# Side-chain recognition between a nanobody and a DUF2383 protein

The target is a DUF2383 domain-containing protein from Rhodobacterales: MSQRLNNLNTIVAVLKSGAEFYRKASRATGKTELESLFIEHAELREKVAVELSELIDEAGHEPAEASTVEQGRAHLTRIGTIFNDRDDTLVSGLEEHEDRTLAAFREAIQHRDNERDKPMLESYMQMFQHSHDKMRALKQAA

The starting binder is a nanobody (VHH): QVQLQESGGGLVQAGGSLRLSCAASGNISSNGYVGWYRQAPGKEREFVAAIGVGDYTYYADSVKGRFTISRDNAKNTVYLQMNSLKPEDTAVYYCASRGTLYWGQGTQVTVSS

Co-folded model of the target and the binder:
């Protein structure tokens, strides 16, 4: 089994869990501007996850489901909102999830088996880096 | 299951412009990744520019500021506007979709000095 498709599936798993996390956060925040931003981030991740899943499926491999490790981290973030400022806690947890999303892209991009995928992966990593920079700016402005 | 057809290539003098088109048909995903690649004689195929989900664009360093990629989703067509062309831009230009799973047949661009 090619490591290429396993590396793409790691990305799919974190994108699916990230989309779930953003959608749950959009329902938890009390601020309309954060709700809208979180929905945009969720939709972007869903669309890329669908595209990569279709590529993986057409290549004869089963697309991954959402990362259970990241679902657990998101659950702990939600528990943290009980004891801390809700929106600061959500933004911090989402920013940390985005760091791990970018790391999954970097791992695939550096792997020799993903050379053919590199332009596409770099394009999407740049897009998600801009998404991350928006979240970091919100955290710093608070 | 996806067919891609490039068009718009030709002969142009250095400093000139061309616009390439990549028309997609078949079982296509709107707003997905489409990349432009090129291959000069005796060289490996290299990345030029891409447009993907969210209409995010990405360019190879060698073409930044000179080439612009865009998309018309109603026509399922991606465009590559190439300005300030140089002889080293001479190549066969290909578009690819679903990463590099599907390829067009290519269109020749020749830039004379």
């Amino acid at each position: 089994m090619s490591q290429r498709l396993n590396n793409l599936n790691t990305i799919v798993a974190v994108l699916k869990s990230g989309a779930e996390f953003y959608r749950k956060a959009s329902r938890a925040t009390g601020k309309t501007e954060l709700e809208s931003l979180f929905i945009e981030h969720a939709e972007l991740r869903e669309k890329v996850a669908v595209e990569l899943s279709e590529l993986i499926d057409e290549a004869g491999h089963e697309p991954a489901e959402a990362s259970t490790v990241e679902q657990g981290r998101a659950h702990l973030t939600r528990i943290g909102t009980i004891f801390n400022d809700r929106d600061d806690t959500l933004v911090s947890g989402l920013e940390e999830h985005e760091d791990r999303t970018l790391a999954a892209f970097r791992e695939a991009i550096q792997h020799r088996d993903n050379e053919r995928d590199k332009p596409m992966l770099e394009s999407y990593m740049q897009m998600f880096q801009h998404s991350h920079d928006k979240m970091r700016a919100l955290k710093q402005a608070a | 299951q996806v067919q891609l057809q490039e068009s718009g290539g030709g002969l142009v003098q250095a400093g000139g412009s061309l616009r390439l088109s990549c028309a997609a048909s078949g079982n296509i995903s709107s707003n997905g990744y489409v990349g432009w690649y090129r291959q000069a004689p005796g060289k490996e195929r290299e990345f030029v520019a891409a447009i993907g989900v969210g209409d995010y664009t990405y360019y190879a360093d060698s073409v930044k500021g000179r080439f612009t990629i865009s998309r018309d989703n109603a026509k399922n067509t991606v465009y590559l506007q190439m300005n300030s062309l140089k002889p080293e831009d001479t190549a066969v230009y290909y578009c690819a979709s679903r990463g590099t799973l599907y390829w067009g047949q290519g269109t020749q661009v020749t830039v004379s000095s």

Residues are numbered sequentially along each chain, not by an antibody scheme. All structures and binding effects here are computed, and none is measured.

The target site is helical. Nonpolar and aromatic residues, including L44, V48, M120, Y124 and M127, adjoin an acidic stretch formed by E51, E54 and E58. At the start, the binder's CDR2 meets the region around Y124 and M127, CDR1 reaches E51, E54 and M120, and CDR3 engages E58. Framework residues Y37 and F47 rest against target P119. Each variant is made from, and compared with, the parent sequence, meaning the best design so far.

## 1. G32N and Y58G

The first variant carries G32N and Y58G, and its predicted affinity worsens greatly. In the parent sequence, CDR2 residue Y58 hydrogen-bonds to target E122 and lies against E122, S123 and Q126, while G32 in CDR1 only grazes target E51 and Y124. The variant cannot be placed reliably. Losing the tyrosine ring is a plausible cost, but its effect cannot be separated from that of G32N.

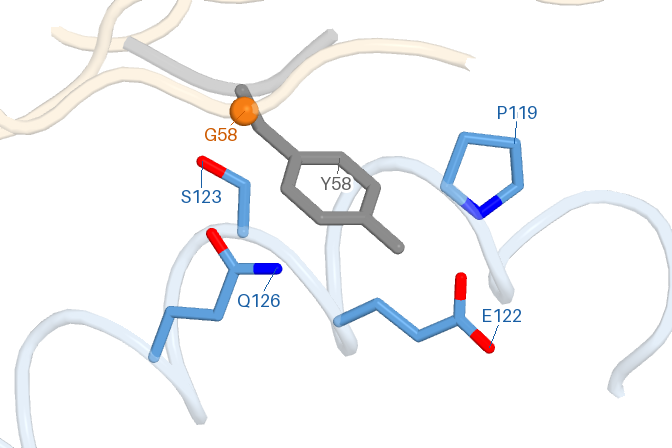
Y58G beside target P119, E122, S123 and Q126, with the old side chain gray, the new one orange and target residues blue. Each close-up shows one of several predicted models, with close polar atoms joined by dashes; only those that persist from model to model count as bonds in the text.

## 2. N31L and T100P

For the N31L and T100P variant, binding is predicted to deteriorate. CDR1 residue 31 goes from no stable contact to a marginal one with target E51, and CDR3 residue 100 skims target R116 both before and after. Binder S29 loses its hydrogen bond to target E54. Neither new side chain gains much, and proline may restrict the loop unfavorably.

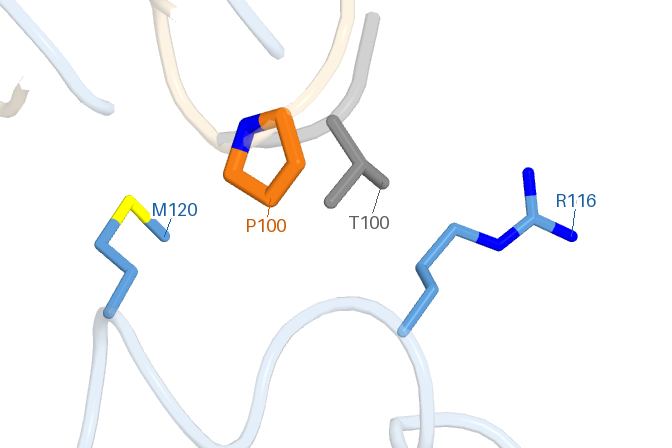
T100P with target R116 and M120.

## 3. Y56F and L101R

Given Y56F and L101R, computed binding rises. In CDR2, F56 keeps the tyrosine's contacts with target M127 and H130 and adds Q126. In CDR3, R101 forms a salt bridge with target E58, against which leucine merely rested. A positive charge suits this acidic region, although the comparison does not apportion the gain. Both edits enter the parent sequence.

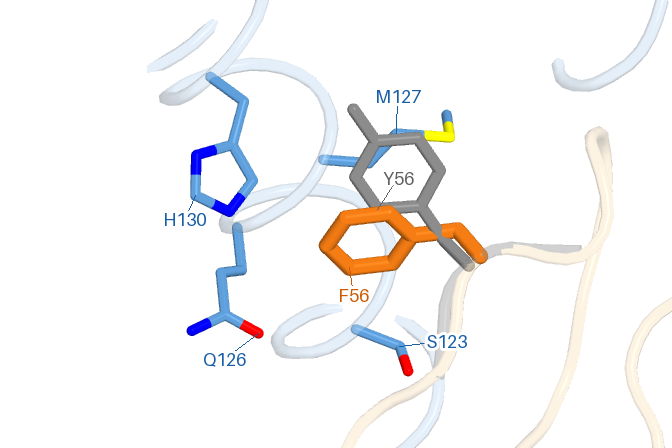
Y56F with target S123, Q126, M127 and H130.

## 4. Y33F and V53M

The edits are Y33F and V53M, and modelled affinity worsens. F33 in CDR1 still covers target P119 and M120, and adds a backbone hydrogen bond to Y124. M53 in CDR2 extends valine's contacts with target K47, V48 and Y124 to E51 and M127, but loses its own backbone hydrogen bond to Y124. The longer side chain may fit less well despite touching more. Elsewhere, binder Y58 loses contact with target Q126.

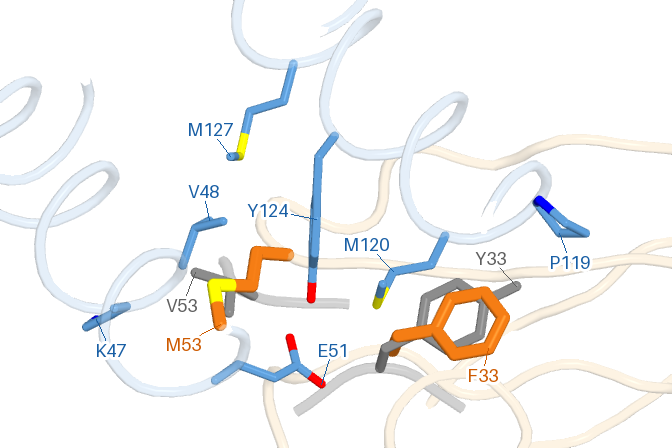
V53M and Y33F with target K47, V48, E51, P119, M120, Y124 and M127.

## 5. G99A

For the G99A variant, predicted binding deteriorates sharply. Glycine in CDR3 lightly touches target L55 and M120, whereas alanine presses against L55. Neighboring binder R98 gains contacts, including a salt bridge to target E54, while binder S29 loses its bond to that glutamate. These changes do not explain so large a loss. The loop may need glycine's backbone freedom, or lack room for a methyl group.

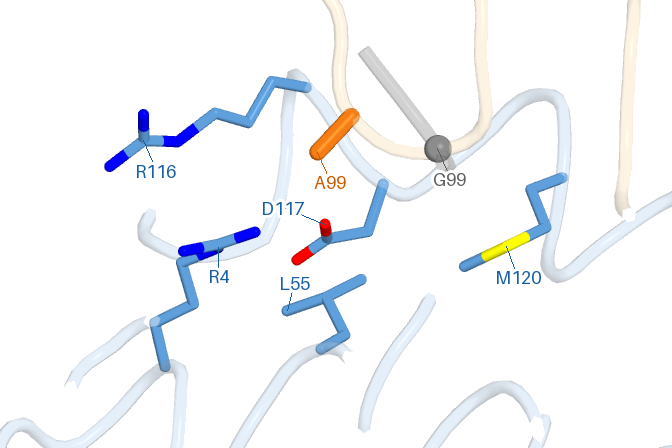
G99A with target R4, L55, R116, D117 and M120.

## 6. V53P and F56G

With V53P and F56G, modelled binding drops steeply. P53 retains contact with target K47, V48 and Y124, but the backbone hydrogen bond to Y124 disappears, consistent with proline's constrained backbone and missing amide hydrogen. G56 makes only glancing contacts where the ring covered target Q126, M127 and H130. Either loss could weaken the hold of CDR2.

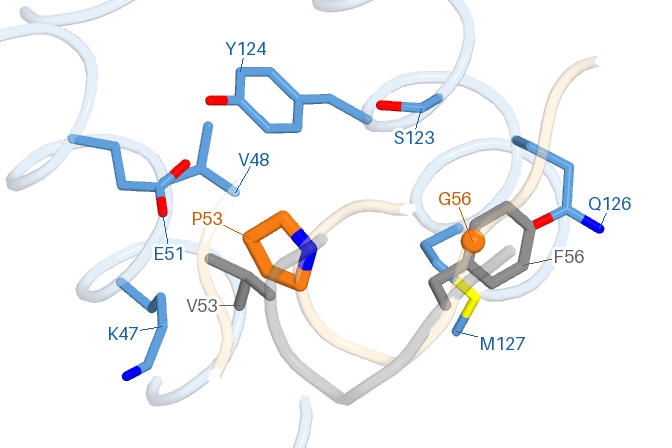
V53P and F56G with target K47, V48, Y124, Q126 and M127.

## 7. G52S and Y58F

This variant combines G52S and Y58F in CDR2, and its expected affinity is much worse. S52 meets target Y124 more fully than glycine does. F58, lacking a hydroxyl, loses the hydrogen bond to target E122 and leaves E122 and Q126, touching S123 and M127. Binder Y33 also rearranges, bonding to target S123 and the P119 backbone. The missing hydroxyl is a reasonable suspect, though serine may contribute.

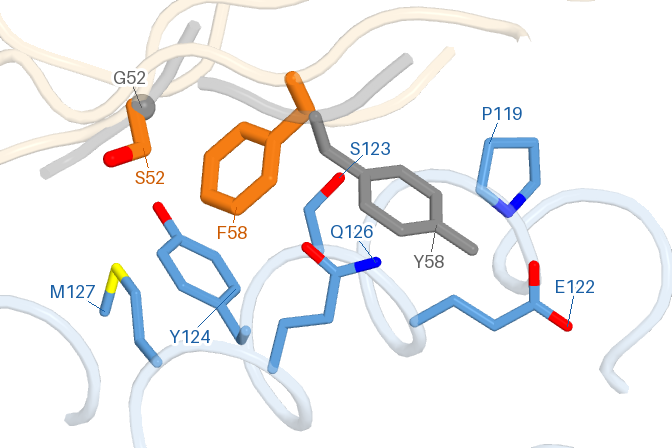
Y58F and G52S with target P119, E122, S123, Y124, Q126 and M127.

## 8. V34M and G52I

For the V34M and G52I variant, binding is predicted to improve. Where glycine hardly reaches target Y124, I52 nestles against S123, Y124 and M127, and binder V53 exchanges target V48 for M127. Filling space over this largely nonpolar surface plausibly outweighs the lost contacts of binder S29 with E54 and binder Y33 with P119. CDR1 residue 34 makes no stable target contact in either form, but could act indirectly. Both edits are carried forward.

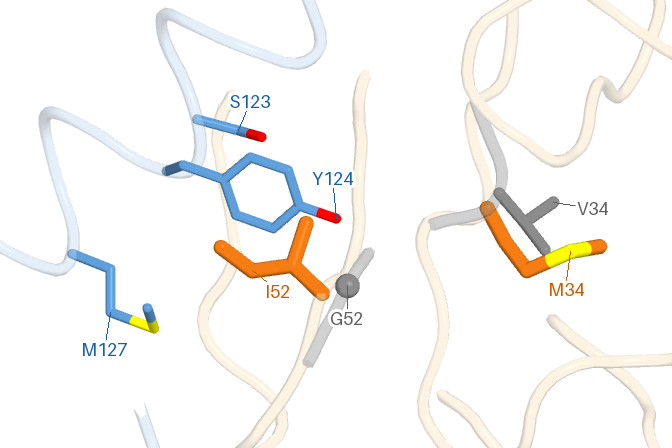
G52I and V34M with target S123, Y124 and M127.

## 9. G32S

Given G32S, computed binding rises. Serine, like glycine, only brushes target E51, and the gains appear elsewhere. Binder N27 hydrogen-bonds to target E54, binder N31 meets target K47, and binder R98 forms a salt bridge with target E51. Serine may favor a CDR1 conformation that presents nearby residues better. G32S joins the parent sequence.

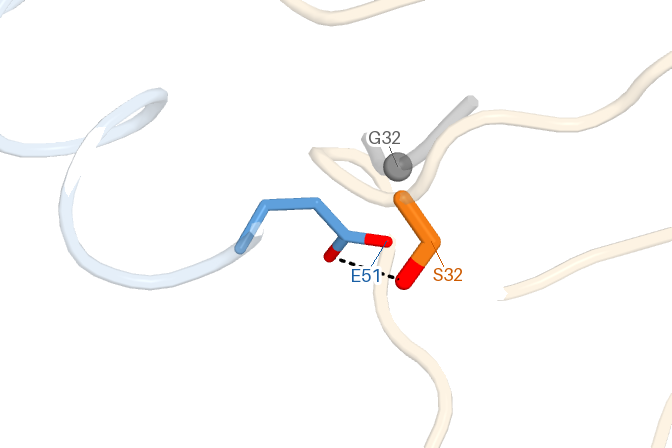
G32S with target E51.

## 10. Y33F

The sole edit is Y33F, and predicted affinity is about maintained. The ring stays against target M120, although the backbone hydrogen bond to target E51 is lost. The hydroxyl therefore seems dispensable here, which points toward V53M as the liability in variant 4, albeit in a different background. The parent sequence keeps Y33.

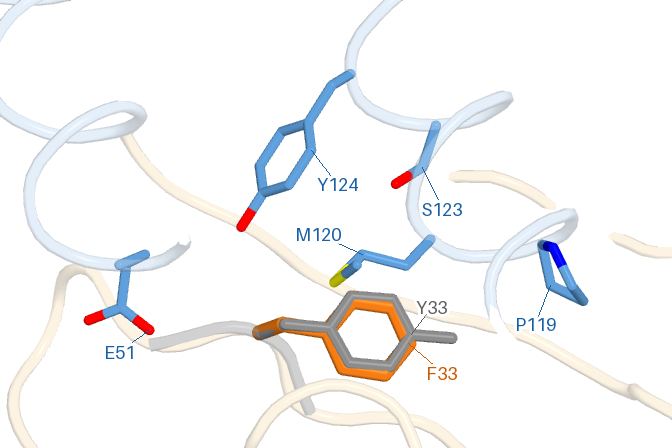
Y33F with target E51, P119, M120, S123 and Y124.

## 11. R98E and Y102S

For the R98E and Y102S variant, modelled binding deteriorates severely. In the parent sequence, CDR3 residue R98 forms salt bridges with target E51 and E58 and lies along E54 and L55, while binder Y102 hydrogen-bonds to E58. No dependable bound arrangement emerges for the variant. Glutamate would probably be repelled by the acidic stretch, and serine lacks tyrosine's reach, but their effects are not separated.

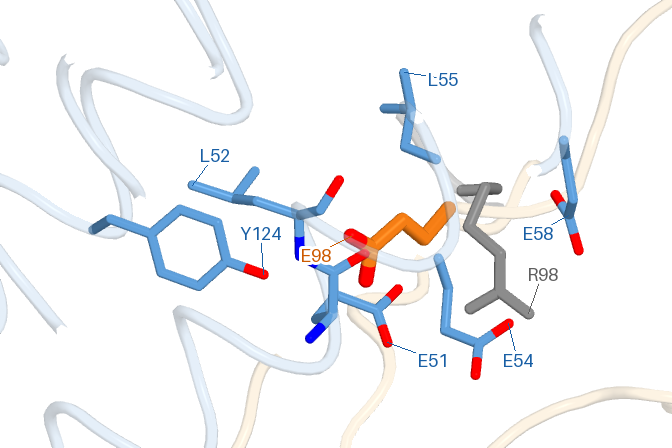
R98E, with the variant laid onto the parent sequence's pose, near target E51, E54, L55 and E58.

## 12. N31L and I52G

With N31L and I52G, expected binding drops sharply. The edits replace the asparagine that touches target K47 and remove the isoleucine side chain seated against target S123, Y124 and M127. The variant's position on the target is too uncertain to assign new contacts. Emptying position 52 is a plausible cause, but N31L also appeared in the weaker variant 2.

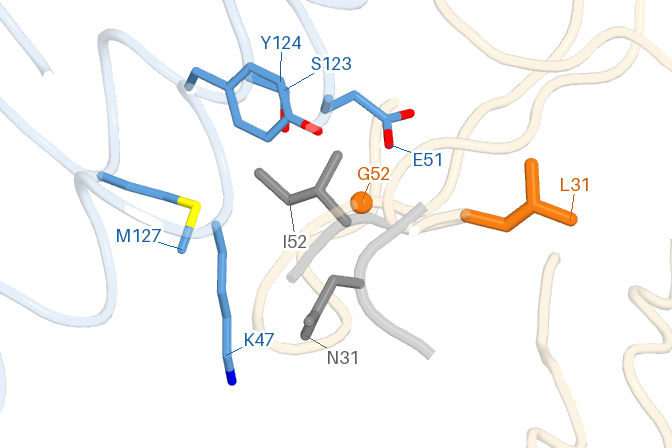
I52G and N31L with target K47, E51, S123, Y124 and M127.

## 13. A50I

This variant carries A50I, and its computed affinity worsens greatly. Alanine in CDR2 has no persistent target contact, whereas isoleucine reaches target Y124. The binder shifts, and its N27, N31 and V53 lose their contacts with target E54, K47 and L44, respectively. The added bulk appears to gain a local contact by displacing other parts of the interface.

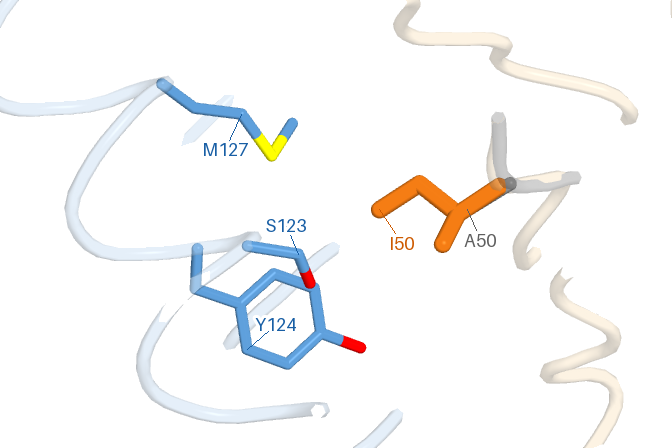
A50I, with the old binder laid onto the new pose, near target S123, Y124 and M127.

## 14. N31E and I52F

For the N31E and I52F variant, predicted binding persists roughly unchanged. The pose, however, is different. F52 keeps target M127 but exchanges S123 and Y124 for L44, K47 and V48. E31 makes no lasting contact, despite a charge complementary to target K47, which asparagine touched. The larger ring seems to find an alternative seat of similar value. Neither edit is retained.

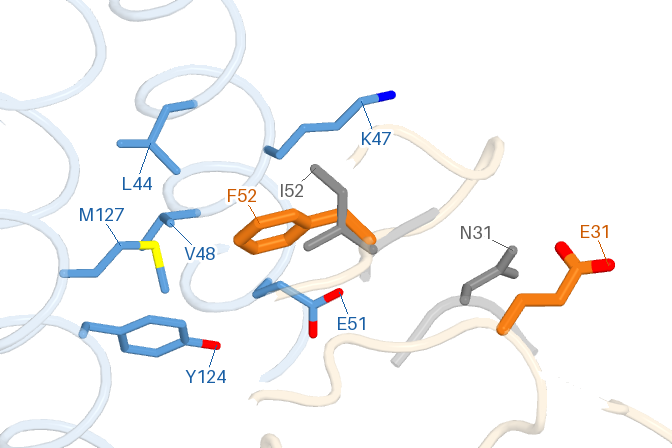
I52F and N31E, with the old binder laid onto the new pose, near target L44, K47, V48, Y124 and M127.

## 15. I52L and F56Y

Given I52L and F56Y, modelled binding drops steeply. L52 touches target S123, Y124 and M127 just as isoleucine does. Y56 keeps target Q126 and M127 but loses H130, and binder N27 loses its hydrogen bond to target E54. These modest changes do not account for the size of the decline. Leucine branches farther from the backbone than isoleucine, so the same partners need not mean the same fit.

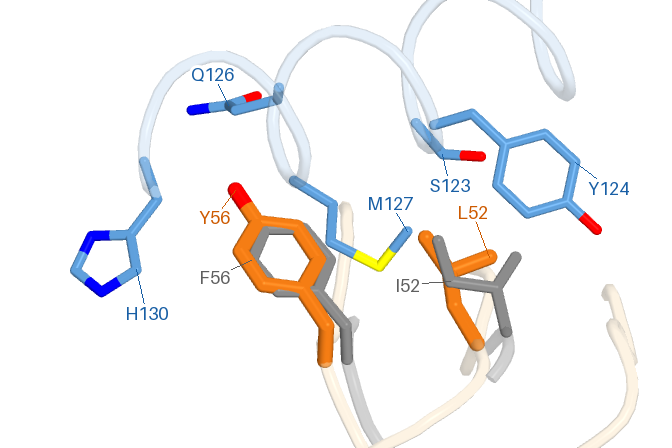
F56Y and I52L with target S123, Y124, Q126, M127 and H130.

## 16. F56Y

The edit is F56Y alone, and expected affinity is about maintained. Tyrosine gives up target H130 but hydrogen-bonds to Q126, while still covering Q126 and M127. Either ring evidently serves, which implicates I52L, alone or in combination, in the preceding loss. The parent sequence keeps F56.

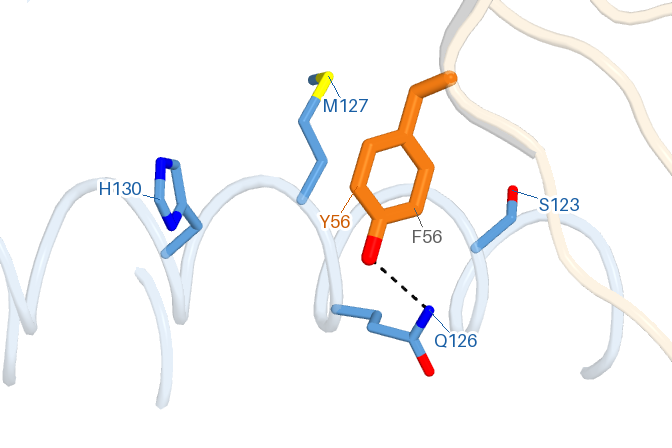
F56Y with target S123, Q126, M127 and H130.

## 17. N31D and R101L

For the N31D and R101L variant, computed binding is essentially unchanged. D31 preserves the contact with target K47. L101 still touches target E58 but loses arginine's salt bridge and its hydrogen bond to the E58 backbone. Meanwhile, binder N27 bonds to E58, and binder Y33 and R98 settle against target E51. These gains may compensate, or the charge at 101 may matter little in this background. The parent sequence stands.

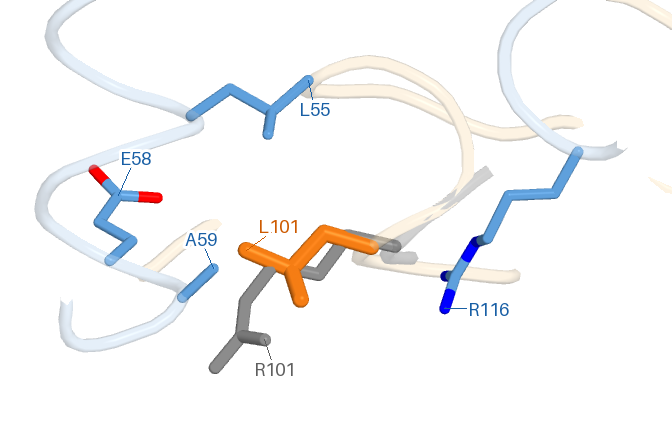
R101L with target L55, E58, A59 and R116.

## 18. S32T

With S32T, predicted binding stays about level. Threonine turns serine's marginal contact with target E51 into a hydrogen bond. However, binder Y33 loses its backbone bond to E51, binder N27 its bond to target E54, and binder R98 its close packing against target E58. The new bond appears to replace existing interactions without net benefit, and the edit is not kept.

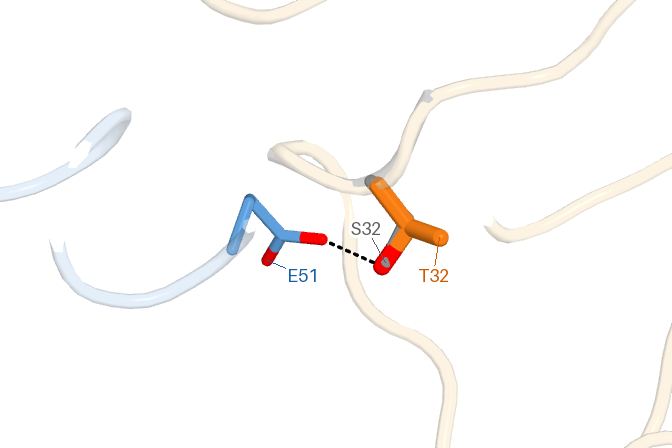
S32T with target E51.

## The resulting design and the preferences of the site

The best design is variant 9, which carries G32S, V34M, G52I, Y56F and L101R and is predicted to bind far better than the starting nanobody, with a confidently modelled interface.

Its sequence is: QVQLQESGGGLVQAGGSLRLSCAASGNISSNSYMGWYRQAPGKEREFVAAIIVGDFTYYADSVKGRFTISRDNAKNTVYLQMNSLKPEDTAVYYCASRGTRYWGQGTQVTVSS

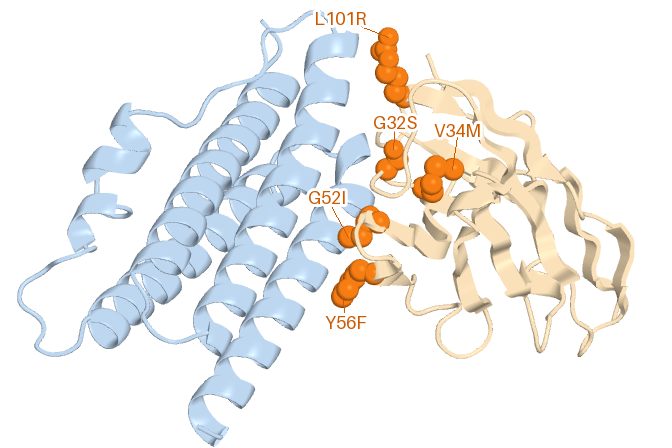
The whole final complex, with the target pale blue, the binder pale orange and side chains that differ from the start as orange spheres.

Around target Y124 and M127, the predictions favor a closely fitted, largely hydrophobic CDR2. This means isoleucine at binder position 52, valine at 53, phenylalanine or tyrosine at 56, and tyrosine at 58, where the hydroxyl reaches target E122. Shape appears to matter along with hydrophobicity, since leucine at 52 accompanies a large predicted loss and phenylalanine a different pose.

Along the target's acidic stretch, they favor arginine at binder position 98 and tyrosine at 102, though these were only changed together. Arginine at 101 complements target E58 but is replaceable, at least alongside N31D. In CDR1, they favor serine or threonine at 32 and accept either tyrosine or phenylalanine at 33, over target M120.

The predictions argue against enlarging binder A50 to isoleucine or G99 even to alanine. Paired edits also caution against negative charge at 98, leucine at 31, methionine or proline at 53, and glycine at 52, 56 or 58. An added contact is favored only when it is worth more than the interactions it disturbs.